# Computed mutations in a minibinder against a family 2 glycosyltransferase from Bacillaceae

The target was a glycosyltransferase family 2 protein from Bacillaceae, and the binder was a minibinder of 85 residues.

Target sequence: MKVVRKWRANSLDNLITVLIPFYNPGKYIIDAISSIYAQNYFSWKIVLVDDGSTDESSELAKKYLVDPRITYVRHDENKGQSVSLNTGLEHIETPFFVQLDPDDWLYPDTLQSLADEALKQPEDVAVISGNINISFEDEYGQVYLSRIKKGQHYDNPYDFLLANTSIWPRCYRTSAVREVGGWPLDDPYGGRYVEDIRILLLLIISYRFYWIDQLMLYHRRHEKNNTNEKNETASSLRLLIEETLVNWGDVYKPVFKYEDSYMILDGLEDNTDSQEDNTAEIIREIPVSE

Starting binder sequence: MALELFRAMKERAAEIEDFTEEDFAEFAESLESASEEEVEELLEEFKKLHKEAQSAPSSADYLRDIALNMAVYKSQQKLKELEEE

Backbone model:
């Protein structure tokens, strides 16, 4: 009997790609990339998708291209988050990938923990997530407050929908994202808003989301708000939830409320109009008579 | 020898602002002829240096971070290849 010596659970090559879509993140991109180099897991790849940046971030990111583990792709103009994620997906050759936004950064053990869990999880787990440190920065870039947000497992579509939340980080099973067709672009804003919720609602139909009770990500919080972006985000989320409920069988109608300029799903009501008018009545095949 | 190339690579990273793909290629080539024992020794040295670099402030010393991380990665890959033979 010969025992193959393995000194870490991350002995398989090319298990996880870190996907970083970015548009004008400035110097924040350095924090994101540097946090990957600080990992105690070394078998990562990076796909950088530059969505037509016009600030210094493109030149800063390109300095890392001496490392052949990094792929850089650039759009000729800003096309939005979902297009950027789909571009990145075309370049991913690993069984899993984790999205890292360009203004966020990872804890040092994040990729090792994701890799270890990815090797354990069955094929019906499409997303592995954890806990985040929401870091609030002042006008000088100094963190003045941080808050821990814990995640949870999700196995049921309605439980996830009613949780009114995304999950972080999103370590996706590559085959699952490809099976659902990647990030949809057919909404009124071409997938520019709520892209995370959009892909998760497609996945939760057939897959489970697994949660690790571990801090994995520093989520940078920006204090400035754009009124137009708040309205576009709310409109996008409302339409997404309405369309999702129809696609899930049209048995419920959403009840929305607004808190502090944010729209949230407050509950679900029975959709008696849809049940009464449902054209899913079986087109009867006449039984064969003798 | 792989240790001599490692020392040269470390010196270049500390003195040269531009660390190149050729530097990584030279290191990878030197590993092709290294014994399993040599690779194990290199891996231990690179892990130690990587850990020390993460505990010290970096003033945009990204080339050193790249070099150390890649050295650990390449050494791990080579060791797996040698152990599977």

All structures and binding effects reported here were calculated; none was measured.

## N69Q

Introduced into the starting design, which served as the first parent sequence, N69Q gave a predicted affinity that was severely compromised. N69 sits on helix 4 of the binder. Its side chain hydrogen-bonded to the backbone of target Y37 and to target R69, and it also lay against Y37 and F42. The model gave no reliable placement for Q69, so its new contacts are unknown. Glutamine keeps the amide but is one carbon longer, and that extra length probably did not suit so closely engaged a position. The parent sequence kept N69.

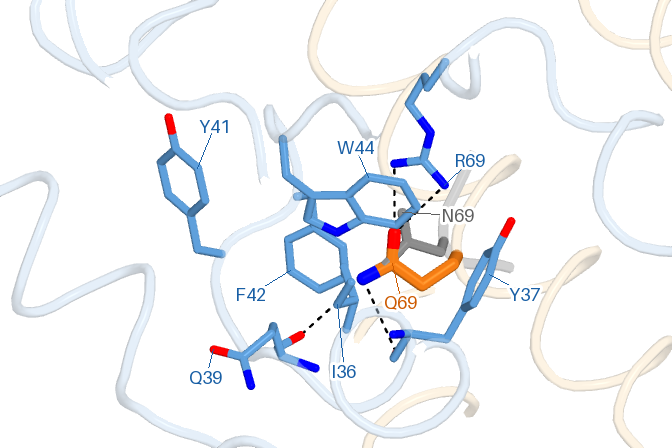
Close-up of N69Q, with the old side chain in gray, the new one in orange and target residues, including Y37, F42 and R69, in blue. The close-ups each come from a single predicted structure, whose polar contacts are dashed; only those that persist from model to model count as bonds in the text.

## Y73K

Carrying Y73K, the candidate was predicted to be strongly impaired in binding relative to the parent sequence. Y73, also on helix 4, rested against target F42, S43 and R69. No dependable position was modelled for K73. The mutation replaced an aromatic ring with a flexible, positively charged chain close to the positively charged R69 of the target, so lost aromatic contact and charge repulsion together are a plausible cause. Y73 was retained.

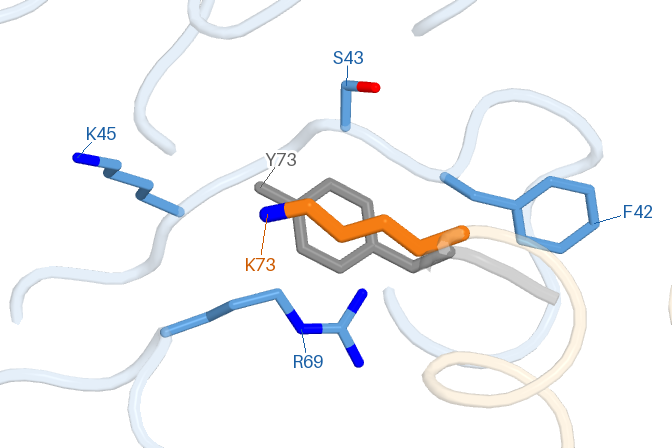
Close-up of Y73K, with target residues F42, S43, K45 and R69.

## D65L

Note: D65L was expected to strengthen the complex with the target, by a plain margin. D65, near the start of helix 4, made only marginal contact with target Y37. L65 lay against both Y37 and A38. Elsewhere, binder Q54 gained a hydrogen bond to target N40, while Y62 lost its contact with K63, I66 its contact with V66, and M70 its contact with R69. The likely reason for the net gain is that a nonpolar side chain suits the surface of Y37 and A38 better than a charged carboxylate does. The candidate with L65 became the parent sequence.

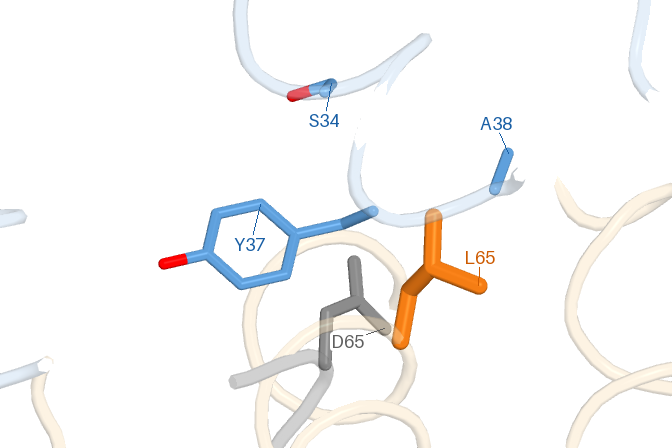
Close-up of D65L, with target residues S34, Y37 and A38.

## H50Y

Introduced into the new parent sequence, H50Y gave a predicted affinity that was severely compromised. H50 is on helix 3, where its side chain hydrogen-bonded to the backbone of target Y37 and touched A38 and F42. In the model, Y50 kept these interactions and added hydrogen bonds to the backbone of A38 and Q39. Binder Y73 also gained contact with F42, while Q54 lost its contact with A38. That single loss hardly accounts for so large a decline, and the contacts leave the result largely unexplained. H50 stayed in place.

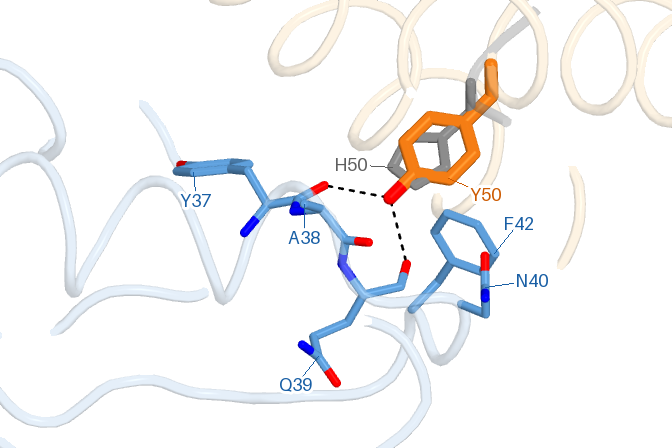
Close-up of H50Y, with target residues Y37, A38, Q39, N40 and F42.

## M70T and V72A

Carrying M70T and V72A together, the candidate was predicted to be strongly impaired in binding relative to the parent sequence. Both positions are on helix 4: M70 lay against target D67, and V72 against target F42. Neither replacement could be placed with confidence. Each mutation shortened a nonpolar side chain at the interface, so lost contact surface is a reasonable inference, but the pair does not show which change mattered more. Neither was carried forward.

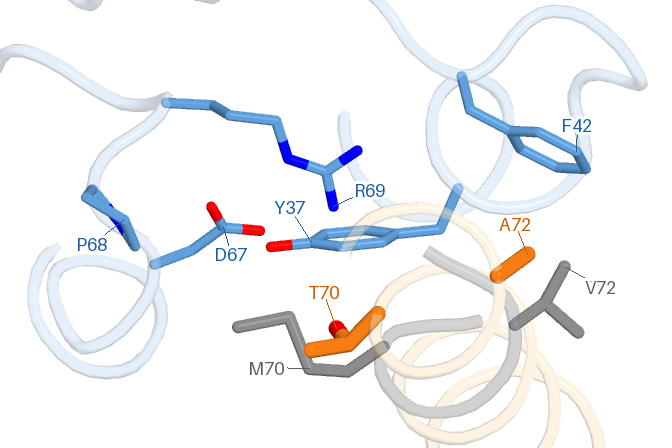
Close-up of M70T and V72A, with target residues Y37, F42, D67, P68 and R69.

## K74V

Note: K74V was expected to leave the complex with the target essentially unchanged. K74 is on helix 4 but had no lasting contact with the target, and V74 had none either. The switch from a charged to a nonpolar side chain was large in chemical terms, yet it probably took place too far from the target to matter. The parent sequence was not altered.

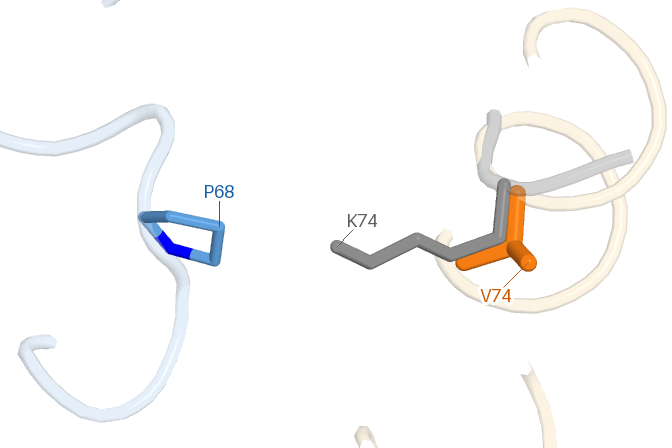
Close-up of K74V, with target residue P68.

## K51R

Introduced into the binder, K51R gave a predicted affinity that was conserved. K51, on helix 3, came only marginally close to target N40, and R51 made no lasting contact at all. The mutation preserved the positive charge, and there was little interaction to lose, which fits the absence of any real effect. The parent sequence kept K51.

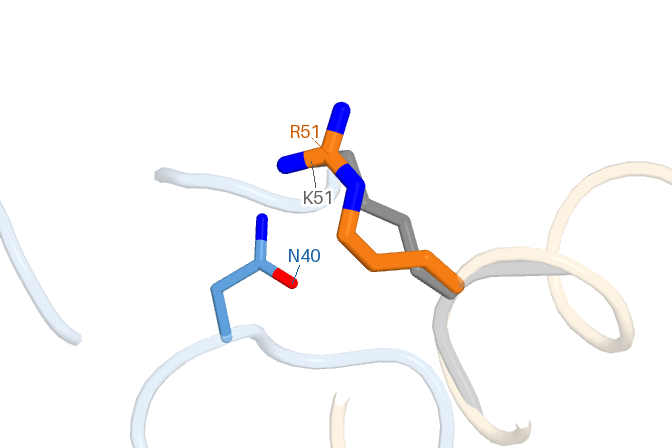
Close-up of K51R, with target residue N40.

## F19Y and E84I

Carrying F19Y and E84I, the candidate was predicted to be strongly impaired in binding relative to the parent sequence. F19 lies in a loop and made slight contact with target V66; E84, near the end of helix 4, had no lasting contact with the target. The model offered no trustworthy position for either new side chain. The earlier contacts were too sparse to explain so large a decline, and the two mutations were not separated. Both were dropped.

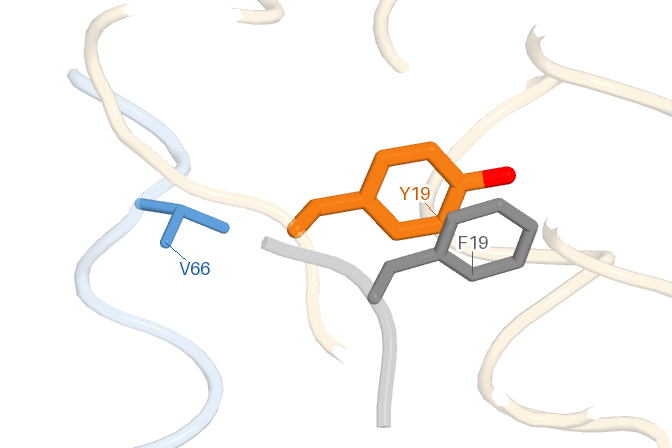
Close-up of F19Y, with target residue V66.

## H50N

Note: H50N was expected to weaken the complex with the target substantially. H50 had hydrogen-bonded to the backbone of target Y37 and touched A38 and F42. N50 kept only marginal contact with F42, and the whole binder shifted in the model. Binder Q54 lost its hydrogen bonds to the backbone of A38 and to N40, and L65 lost its contact with A38. Asparagine is smaller than histidine, and it was probably too short to maintain the same interactions. H50 was retained.

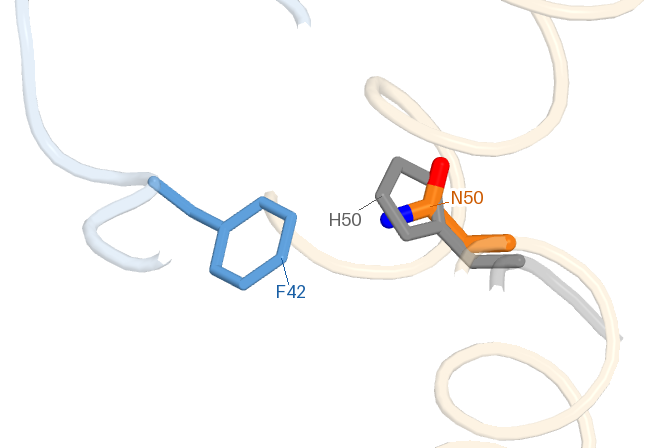
Close-up of H50N, with the old binder laid onto the new pose and target residue F42 drawn.

## E21R and Q76A

Introduced together, E21R and Q76A gave a predicted affinity that was severely compromised. E21, on helix 2, lay against target V66, and Q76, on helix 4, against target F42. Neither R21 nor A76 was placed reliably. One mutation reversed a charge and the other removed most of a side chain that had covered F42; either could have contributed, and the pair cannot divide the blame. The parent sequence kept E21 and Q76.

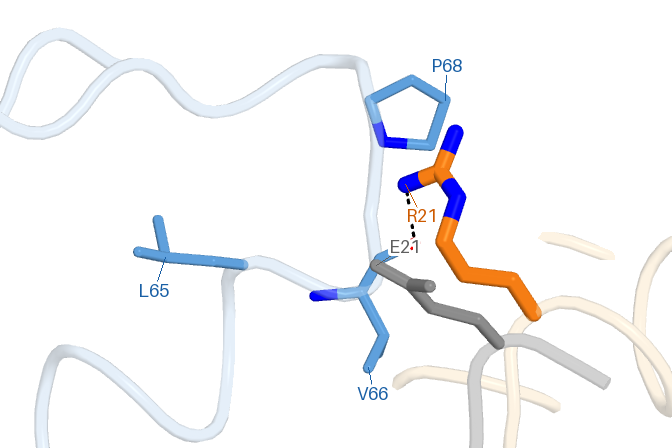
Close-up of E21R, with target residues L65, V66 and P68.

## E83Q

Carrying E83Q, the candidate was predicted to be unchanged in binding relative to the parent sequence. E83 is near the end of helix 4 and had no lasting contact with the target; Q83 had none either. The mutation removed a negative charge while nearly preserving size, and without a close partner on the target that charge probably counted for little. E83 remained.

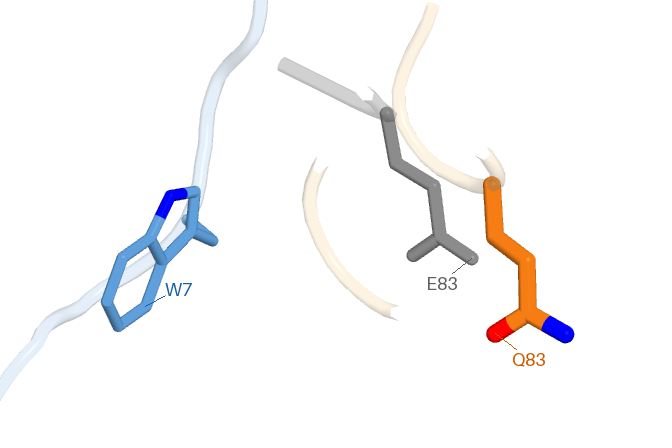
Close-up of E83Q, with target residue W7.

## Y62W and Q76M

Note: Y62W and Q76M together were expected to weaken the complex with the target substantially. Y62, at the start of helix 4, rested against target I30 and S34, while Q76 lay against F42. No secure position was found for W62 or M76. Tryptophan is bulkier than tyrosine, and methionine lacks the amide of glutamine, so either change might have disturbed the fit; the pair does not reveal which did. Neither was adopted.

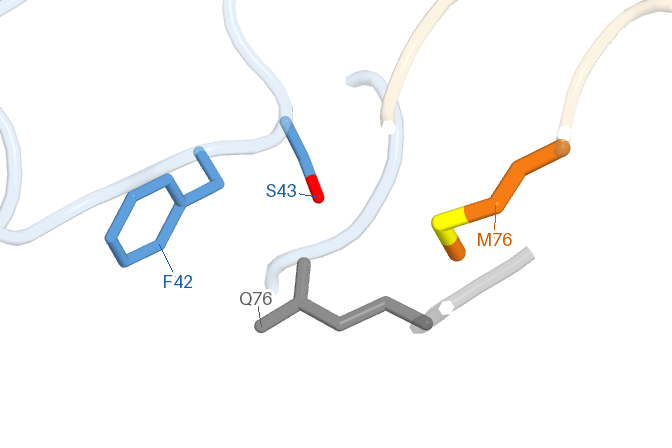
Close-up of Q76M, with the variant laid onto the earlier design's pose and target residues F42 and S43 drawn.

## N69I and K80M

Introduced together, N69I and K80M gave a predicted affinity that was severely compromised. N69 had hydrogen-bonded to the backbone of target Y37 and to target R69, with further contact to Y37 and F42. K80, further along helix 4, had formed a salt bridge with target D13. The new side chains were not placed dependably, but isoleucine cannot replace the side-chain hydrogen bonds of asparagine, nor can methionine replace the charge of lysine. The share due to each mutation is unknown. N69 and K80 were kept.

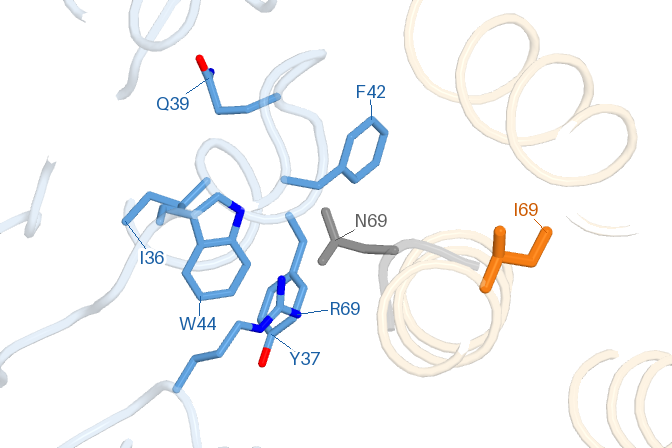
Close-up of N69I, with the variant laid onto the earlier design's pose and target residues including Y37, F42 and R69 drawn.

## F19L and S75I

Carrying F19L and S75I, the candidate was predicted to be greatly improved in binding relative to the parent sequence. L19, in its loop, made the same marginal contact with target V66 as F19 had, and position 75 on helix 4 had no lasting contact before or after. Elsewhere, binder T20 gained contact with V66 and K47 with F42, while I66 lost contact with Y64. These modest shifts do not explain the size of the gain, and the two mutations were not tested apart. The candidate with L19 and I75 became the parent sequence.

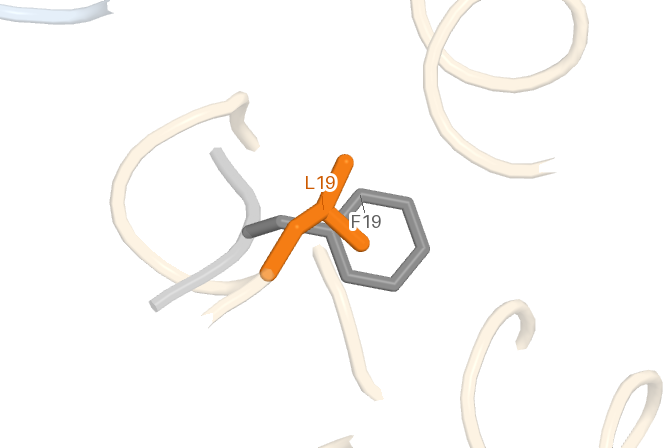
Close-up of F19L, with no target residue close enough to be drawn.

## E52D and Y62L

Note: E52D and Y62L together were expected to leave the complex with the target essentially unchanged. Position 52, on helix 3, had no lasting contact with either side chain, and its negative charge was preserved. Y62 had made marginal contact with target S34 and Y64; L62 lay against S34. Binder I66 regained contact with Y64, while T20 lost contact with V66. This exchange of small contacts is consistent with the level result. The parent sequence was left as it was.

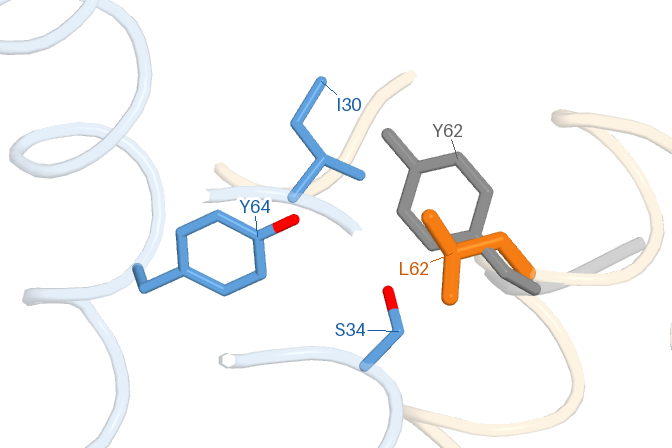
Close-up of Y62L, with target residues I30, S34 and Y64.

## Final design

The best design was the starting sequence with D65L, F19L and S75I. Its predicted binding was far stronger than that of the starting design, and its interface was modelled with confidence.

Final binder sequence: MALELFRAMKERAAEIEDLTEEDFAEFAESLESASEEEVEELLEEFKKLHKEAQSAPSSADYLRLIALNMAVYKIQQKLKELEEE

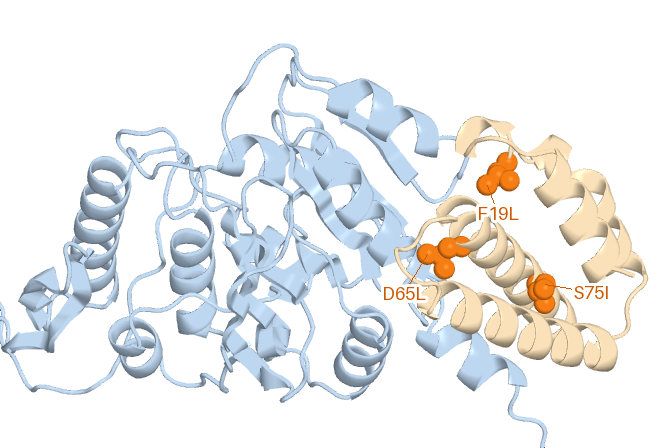
The whole final complex, with the target in pale blue, the binder in pale orange and the side chains that differ from the start shown as orange spheres.

## What this target wants from a binder

The predictions favor a binder whose helix 4 carries most of the interface, supported by helix 3.

Around target Y37, A38 and F42, position 69 favors asparagine: a longer amide was predicted to be unsuitable, and isoleucine also failed, though only alongside K80M. Position 50 favors histidine over both tyrosine and asparagine. Position 65 favors a nonpolar side chain, with leucine preferred to aspartate. Position 73 favors an aromatic ring over lysine beside target R69.

Other preferences are less certain. M70 and V72 are best kept nonpolar and full-sized, although they were shortened only together. Q76 is the safer choice against F42, since alanine and methionine both appeared in failed pairs. K80 suits the acidic D13, but its loss was never tested alone. Position 62 seems to accept leucine, while tryptophan remains doubtful. L19 with I75 was strongly favored as a pair, for reasons the contacts do not show.

Positions 51, 74 and 83 tolerated the mutations tried and offer room for change. The predictions advise against placing positive charge near R69, trimming side chains that cover F42, or giving up the polar interactions with the Y37 backbone.